# Binder design against a Bacteroidota SYY-like domain

The target is a tyrosine--tRNA ligase SYY-like C-terminal domain-containing protein from Bacteroidota.

Target sequence: MNIEERDLLDIFEGVPQFDIAKSDLEPGIQIIDLLAQKSKVFQSNGEARRMLQSNAVSINKLKVTADKVLKLDDLIKGKYILVQKGKKNYFLLKVV

Starting minibinder: RKKMSKKARRRLLIRLLKELNREHGFQDELADINFEELEEDEDDDDDDDDDASDEKFRKLQLIFFKVLIKLQKQ

Predicted structure:
């Protein structure tokens, strides 16, 4: 079976989503910049750093630290990143 | 674009997971999911907007993404 983008978007409707420019990812982006500056998963760099230091952040189901650099290789289906923030919050980043 | 209802999104997600399991055998990823129990909850006429229902759907969404990651590795 082929999973279509429309089905993915329908399943994740209601999940907060952010558009990320492909040009921001091409050179690599620091995770704090991605999550607090290029998206609003976190409200500030400080909030993002504190959550990363407490091991409360996962990228694509893997726990990450503040030194993570995200690149195009991290994209799922060439377009998506799933961010989990704490136990109950998750966000979908969509590269455009 | 028409907004899909919460029940319809859950039904779609359950269907896709069952099809992926049948085609690819994601036994380890789906081991914690009882599809018969989830489908029984879907047929219940009770209000399913409580925290337990939301948590079940969220778990399925996250498992679905994990399956997508596995498909990409294949």
């Amino acid at each position: 079976m082929n999973i279509e983008e429309r089905d993915l978007l329908d399943i994740f409707e209601g999940v907060p989503q952010f558009d990320i420019a492909k040009s921001d990812l091409e050179p690599g982006i620091q995770i704090i910049d991605l999550l607090a500056q290029k998206s609003k998963v976190f409200q500030s760099n400080g909030e993002a750093r504190r959550m990363l230091q407490s091991n409360a952040v996962s990228i694509n189901k893997l726990k990450v630290t503040a030194d993570k650099v995200l690149k195009l290789d991290d994209l799922i289906k060439g377009k998506y990143i799933l961010v989990q923030k704490g136990k109950k919050n998750y966000f979908l980043l969509k590269v455009v | 674009r028409k907004k899909m209802s919460k029940k319809a999104r859950r039904r779609l997600l359950i269907r896709l997971l069952k099809e992926l399991n049948r085609e690819h055998g994601f036994q380890d990823e789906l081991a914690d999911i009882n599809f018969e129990e989830l489908e029984e909850d879907e047929d219940d006429d009770d209000d399913d907007d409580d925290d337990a229902s939301d948590e079940k759907f969220r778990k399925l969404q996250l498992i679905f993404f994990k399956v997508l990651i596995k498909l990409q590795k294949q």

All structures and binding outcomes described here come from computation rather than experiment.

## 1. Positions 61, 68 and 69

Changing the binder's glutamine 61 to asparagine, leucine 68 to isoleucine and isoleucine 69 to leucine gives a large predicted loss. In the parent sequence, these fourth-helix residues hydrogen-bond to target Tyr90 and the Ile11 backbone (Gln61), touch target Ile3 (Leu68), and meet target Asn60, Lys61 and Ile76 (Ile69). The mutant cannot be placed reliably, so the cause is unresolved.

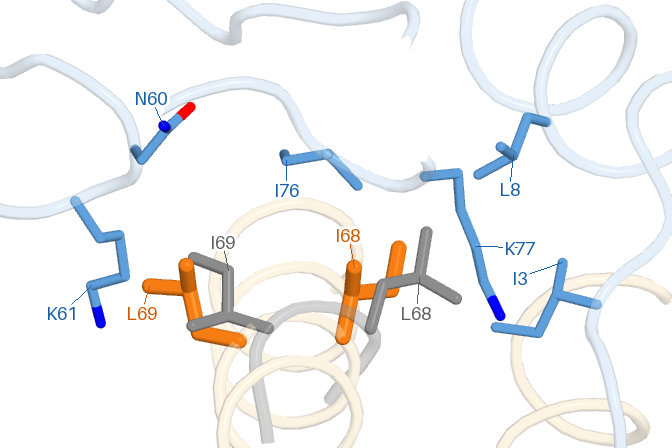
Leucine 68 to isoleucine and isoleucine 69 to leucine near target Ile3, Asn60 and Ile76, with old side chains gray, new ones orange and target residues blue. The close-ups each come from a single predicted structure, whose polar contacts are dashed; only those that persist from model to model count as bonds in the text.

## 2. Positions 4, 13 and 72

Methionine 4 to lysine, leucine 13 to methionine and glutamine 72 to leucine are together computed to be unfavorable. Binder Met4 and Leu13 originally touch target Asp10 and Ile11, respectively. Placement is again uncertain, but a leucine side chain cannot reproduce Gln72's hydrogen bonds to the target backbone at Leu75 and Lys77.

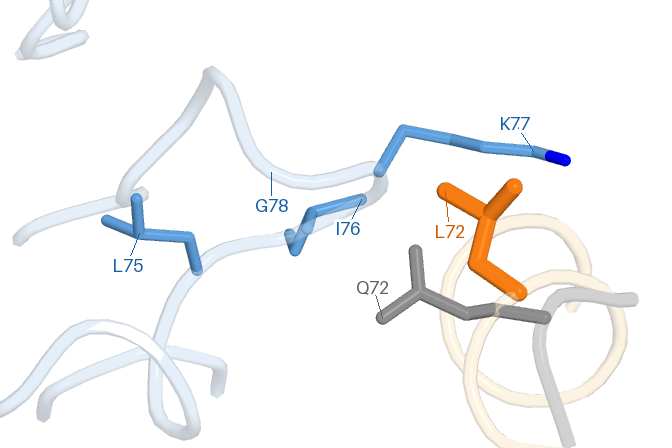
Glutamine 72 to leucine beside target Leu75, Ile76 and Lys77.

## 3. Positions 13, 19 and 64

With leucine 13 to phenylalanine, glutamate 19 to tyrosine and phenylalanine 64 to histidine, the mutant comes out far behind in the prediction. No dependable complex emerges. Binder Phe64 normally lies against target Ile3, Ile11 and Phe12, a hydrophobic patch that may suit polar histidine poorly.

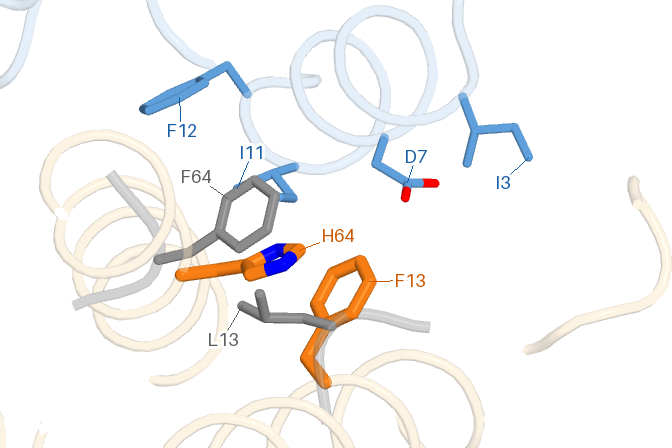
Phenylalanine 64 to histidine and leucine 13 to phenylalanine near target Ile3, Ile11 and Phe12.

## 4. Positions 12 and 19

Leucine 12 to lysine with glutamate 19 to phenylalanine leaves predicted binding essentially unchanged, and the parent sequence stays. In the first helix, Lys12 keeps its contact with target Ile11 and adds salt bridges to Asp7 and Asp10. Binder Phe19 still touches target Met1, but Leu20 and Glu23 lose it, possibly offsetting those bridges.

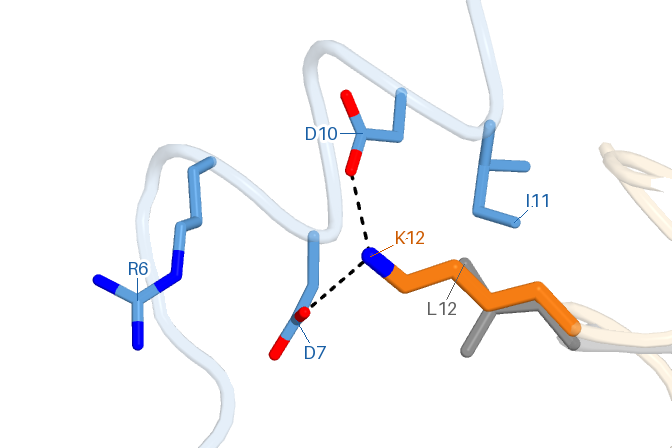
Leucine 12 to lysine beside target Asp7, Asp10 and Ile11.

## 5. Positions 23, 61 and 68

A predicted loss follows glutamate 23 to glutamine, glutamine 61 to arginine and leucine 68 to serine. Binder Gln23 preserves the interactions with target Met1. Arg61 keeps the hydrogen bond to the target's Ile11 backbone but loses Tyr90, while small, polar Ser68 only grazes target Ile3 and Ile76. Reduced hydrophobic coverage may be responsible.

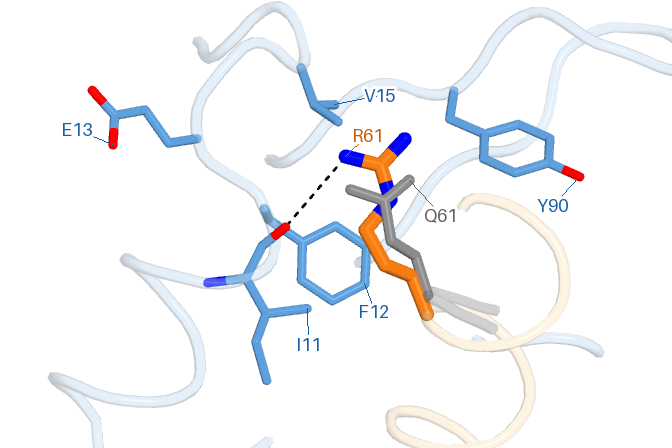
Glutamine 61 to arginine near target Ile11, Phe12 and Tyr90.

## 6. Positions 1, 13 and 58

Arginine 1 to leucine, leucine 13 to phenylalanine and arginine 58 to isoleucine yield what is expected to be a much weaker binder. The original arginines form a salt bridge with target Asp10 and rest against target Tyr90, respectively. The new arrangement is uncertain, although Phe13 recurs from mutant 3 and may be too bulky beside target Ile11.

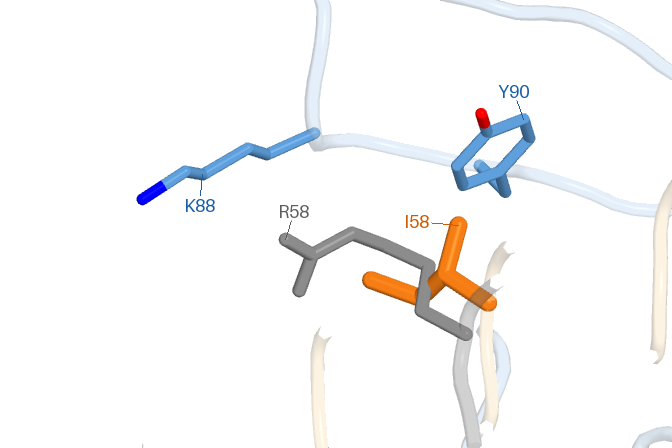
Arginine 58 to isoleucine near target Lys88 and Tyr90.

## 7. Positions 13, 65 and 69

Leucine 13 to valine, phenylalanine 65 to tryptophan and isoleucine 69 to valine produce a predicted gain, and this mutant becomes the parent sequence. Trp65 retains target Phe12, Asn60, Ile76 and Leu82 and also reaches Leu8, Tyr80, Ile81 and Leu92. Its larger ring plausibly fills this hydrophobic pocket better, and unlike phenylalanine it can hydrogen-bond to Asn60. Val13 keeps target Ile11, while Val69 keeps target Asn60 and Ile76 but releases Lys61. No change is tested alone.

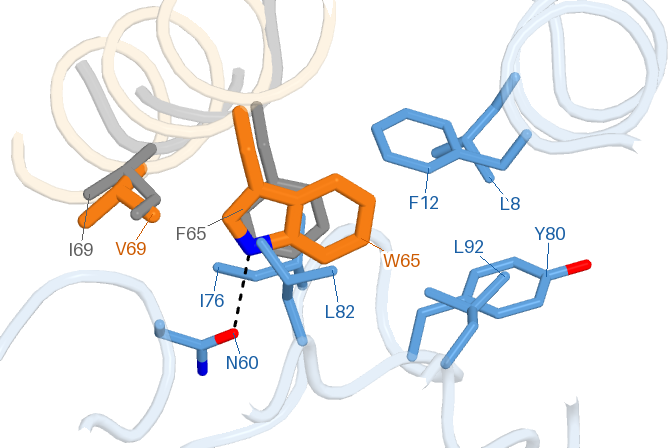
Phenylalanine 65 to tryptophan and isoleucine 69 to valine among target Phe12, Asn60, Ile76 and Leu82.

## 8. Positions 61, 64 and 68

Glutamine 61 to histidine, phenylalanine 64 to glutamine and leucine 68 to isoleucine are computed to be strongly unfavorable. The complex is too uncertain to interpret. As in mutant 3, however, a polar residue replaces the ring covering target Ile3, Ile11 and Phe12, and Ile68 recurs from mutant 1.

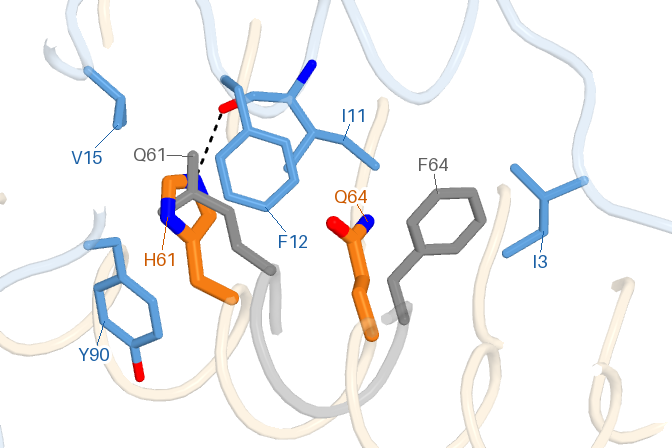
Glutamine 61 to histidine and phenylalanine 64 to glutamine near target Ile11, Phe12 and Tyr90.

## 9. Positions 16, 23 and 24

The mutant combining leucine 16 to phenylalanine, glutamate 23 to isoleucine and histidine 24 to phenylalanine comes out behind in the prediction. Phe16 adds target Ile11 to Ile3 and Asp7, but Ile23 loses target Met1, which Phe24 only brushes. Binder Leu20 also loses target Ile3, suggesting that the first helix sits less well.

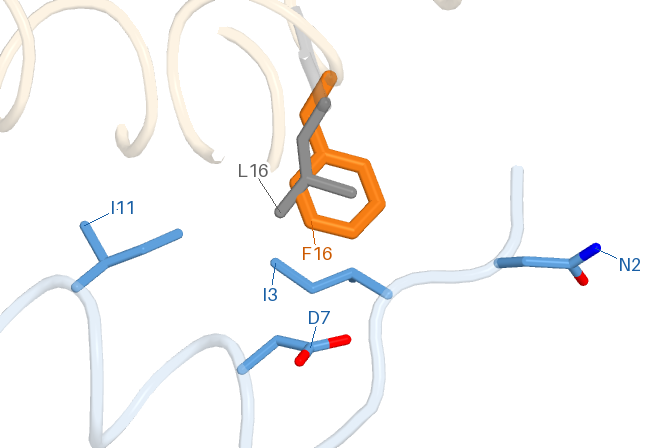
Leucine 16 to phenylalanine beside target Ile3, Asp7 and Ile11.

## 10. Positions 12, 16 and 72

Leucine 12 to histidine, leucine 16 to aspartate and glutamine 72 to asparagine bring a predicted loss. His12 gives up target Asp7 and Ile11, and Asp16 places a negative charge near Asp7. The shorter Asn72 still bonds to the target backbone at Lys77 but no longer at Leu75. Each could contribute.

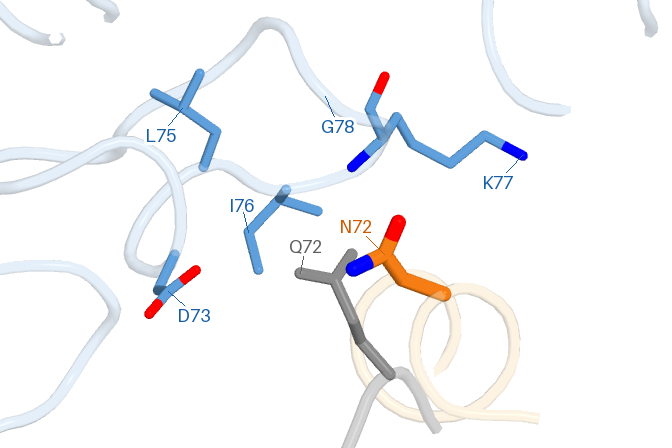
Glutamine 72 to asparagine beside target Leu75, Ile76 and Lys77.

## 11. Positions 19 and 61

Glutamate 19 to arginine with glutamine 61 to histidine is computed to be favorable, and both changes enter the parent sequence. Arg19 trades contact with target Met1 for a hydrogen bond to the Asn2 backbone. His61 preserves both of glutamine's hydrogen bonds while fitting against target Ile11, Phe12 and Tyr90. Histidine alone therefore seems unlikely to explain mutant 8.

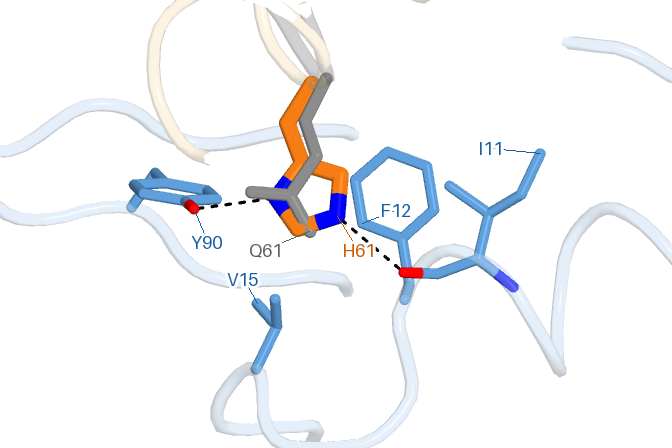
Glutamine 61 to histidine among target Ile11, Phe12 and Tyr90.

## 12. Positions 16, 58 and 71

Leucine 16 to methionine, arginine 58 to leucine and leucine 71 to phenylalanine cause a large predicted loss. Met16 extends from target Ile3 to Asp7 and Ile11, and Phe71 keeps target Met1. Leu58 still touches target Lys88 and Tyr90 but loses arginine's hydrogen bond to the Lys87 backbone. These modest differences do not readily explain so large a drop.

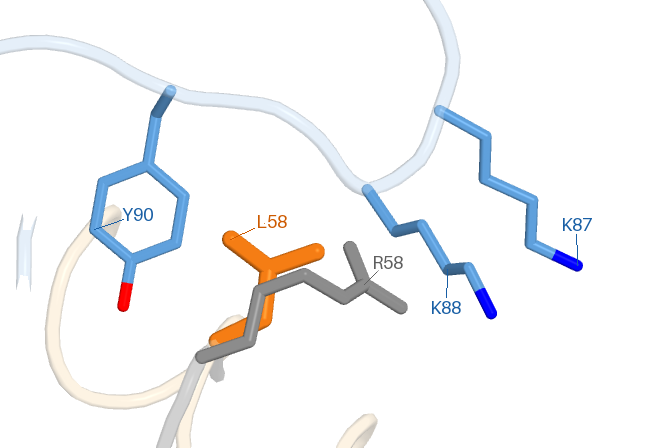
Arginine 58 to leucine beside target Lys87, Lys88 and Tyr90.

## 13. Positions 13, 61 and 65

Valine 13 to alanine, histidine 61 to glutamine and tryptophan 65 to phenylalanine make an expected weaker binder. Ala13 still touches target Ile11, and Gln61 retains both hydrogen bonds. Phe65 loses target Lys61, Tyr80, Ile81, Leu92 and the hydrogen bond to Asn60, supporting the inference that tryptophan suits this pocket better.

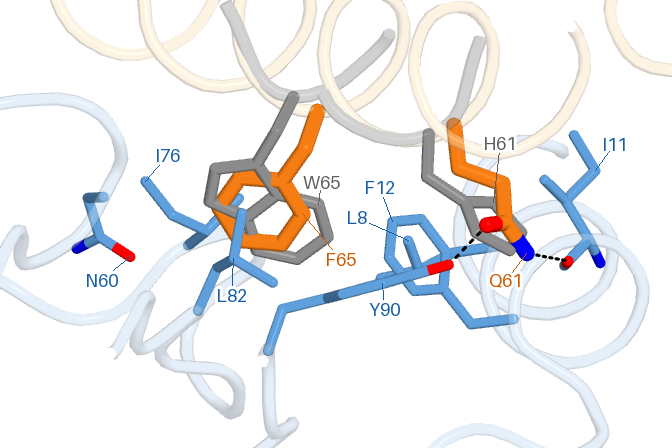
Tryptophan 65 to phenylalanine and histidine 61 to glutamine near target Phe12, Asn60, Leu82 and Tyr90.

## 14. Positions 1, 31 and 53

With arginine 1 to serine, alanine 31 to lysine and serine 53 to alanine, the mutant comes out ahead in the prediction and becomes the parent sequence. None of the new residues contacts the target consistently. Removing the binder's Arg1 sacrifices a salt bridge to target Asp10 but may relieve repulsion from target Arg6. Alanine might also stabilize the fourth helix, though the contacts leave the gain unexplained.

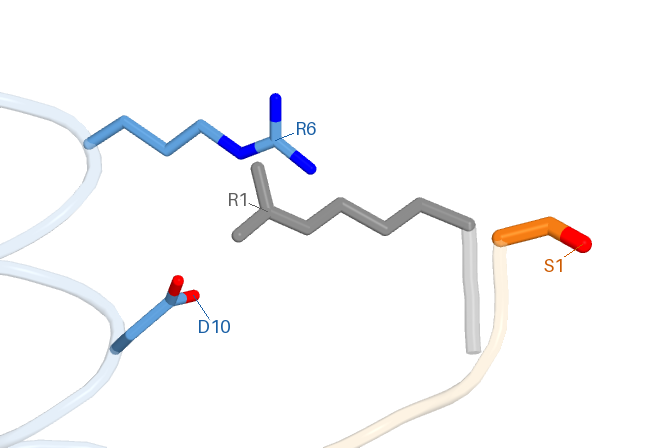
Arginine 1 to serine near target Arg6 and Asp10.

## 15. Positions 4 and 16

Predicted binding holds level after methionine 4 to leucine and leucine 16 to threonine, so neither is retained. The new residues keep their respective contacts with target Asp10 and Ile3, suggesting some tolerance at both positions.

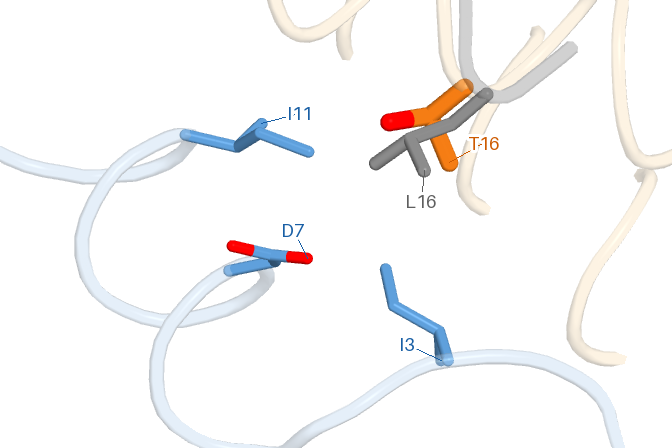
Leucine 16 to threonine near target Ile3, Asp7 and Ile11.

## 16. Positions 61 and 62

Histidine 61 to phenylalanine with leucine 62 to proline is computed to be unfavorable. Phe61 reaches target Val15 and Leu82 but loses Tyr90 and both hydrogen bonds. Pro62 touches target Tyr90 instead of Gln84 and, lacking a backbone amide hydrogen, may distort the fourth helix.

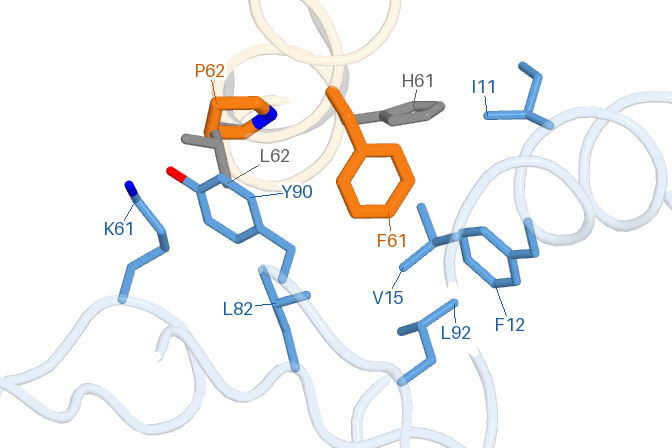
Histidine 61 to phenylalanine and leucine 62 to proline near target Phe12, Val15, Leu82 and Tyr90.

## 17. Positions 4, 43 and 66

Methionine 4 to leucine, aspartate 43 to glutamate and lysine 66 to serine result in a predicted loss. Leu4 keeps target Asp10, loop position 43 still has no lasting contact, and Ser66 hydrogen-bonds to target Lys61, which the binder's lysine previously lay against. The contacts offer no clear explanation.

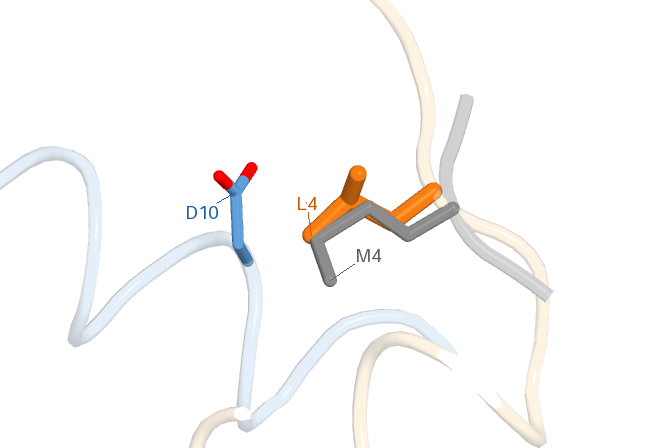
Methionine 4 to leucine beside target Asp10.

## 18. Positions 23, 61 and 66

Glutamate 23 to glutamine, histidine 61 to valine and lysine 66 to methionine are computed to be roughly neutral and are not carried forward. Position 23 still skims target Asn2, and Met66 keeps target Lys61. Val61 maintains contact with target Phe12 and Tyr90 without either hydrogen bond, so those bonds appear dispensable here.

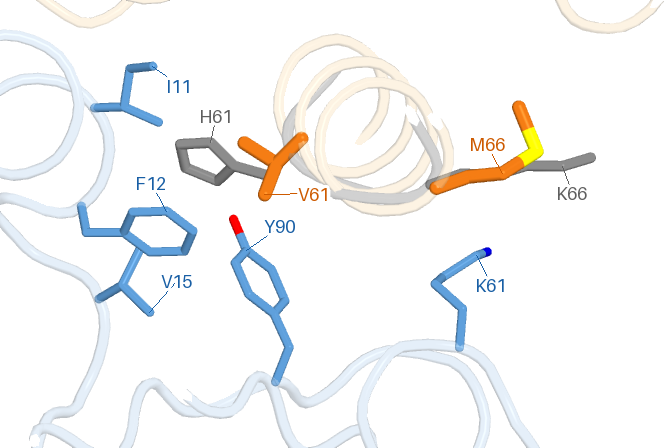
Histidine 61 to valine and lysine 66 to methionine near target Phe12, Lys61 and Tyr90.

## What the predictions favor

The best design is mutant 14, which includes the changes from mutants 7 and 11. It is expected to be a much stronger binder than the starting design, and its interface is modelled with confidence.

Final sequence: SKKMSKKARRRLVIRLLKRLNREHGFQDELKDINFEELEEDEDDDDDDDDDAADEKFRKLHLIFWKVLVKLQKQ

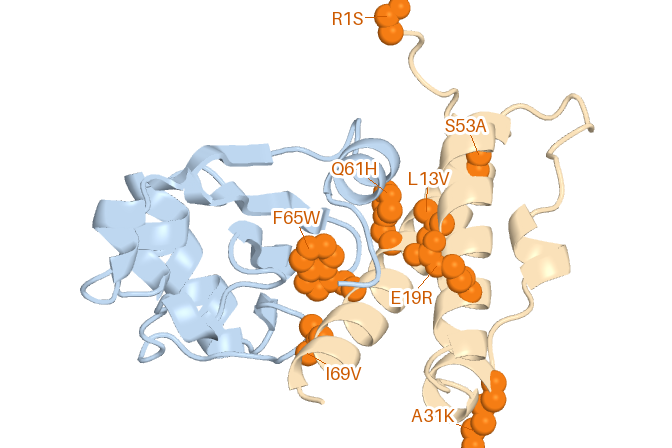
The final complex, with the target pale blue, the binder pale orange and side chains that differ from the start as orange spheres.

Because changes come in groups, individual preferences remain inferences. The predictions favor a hydrophobic center on the fourth helix: Trp65 in the pocket around target Phe12, Ile76 and Leu82, Phe64 over target Ile3 and Ile11, and Leu68 and Val69 against target Ile76. Position 61 suits a side chain that stays against target Phe12 and Tyr90, such as histidine or valine. At the edges, they favor Arg58 beside target Tyr90 and Gln72 reaching the target backbone at Leu75 and Lys77. On the first helix, a compact aliphatic residue at 13 covers target Ile11, and Arg19 bonds to the target's Asn2 backbone.

Changes to avoid, each seen only in mutants with predicted losses, include polar residues at 64, phenylalanine at 13, aspartate at 16, proline at 62, isoleucine or serine at 68, and aliphatic replacements for Arg58.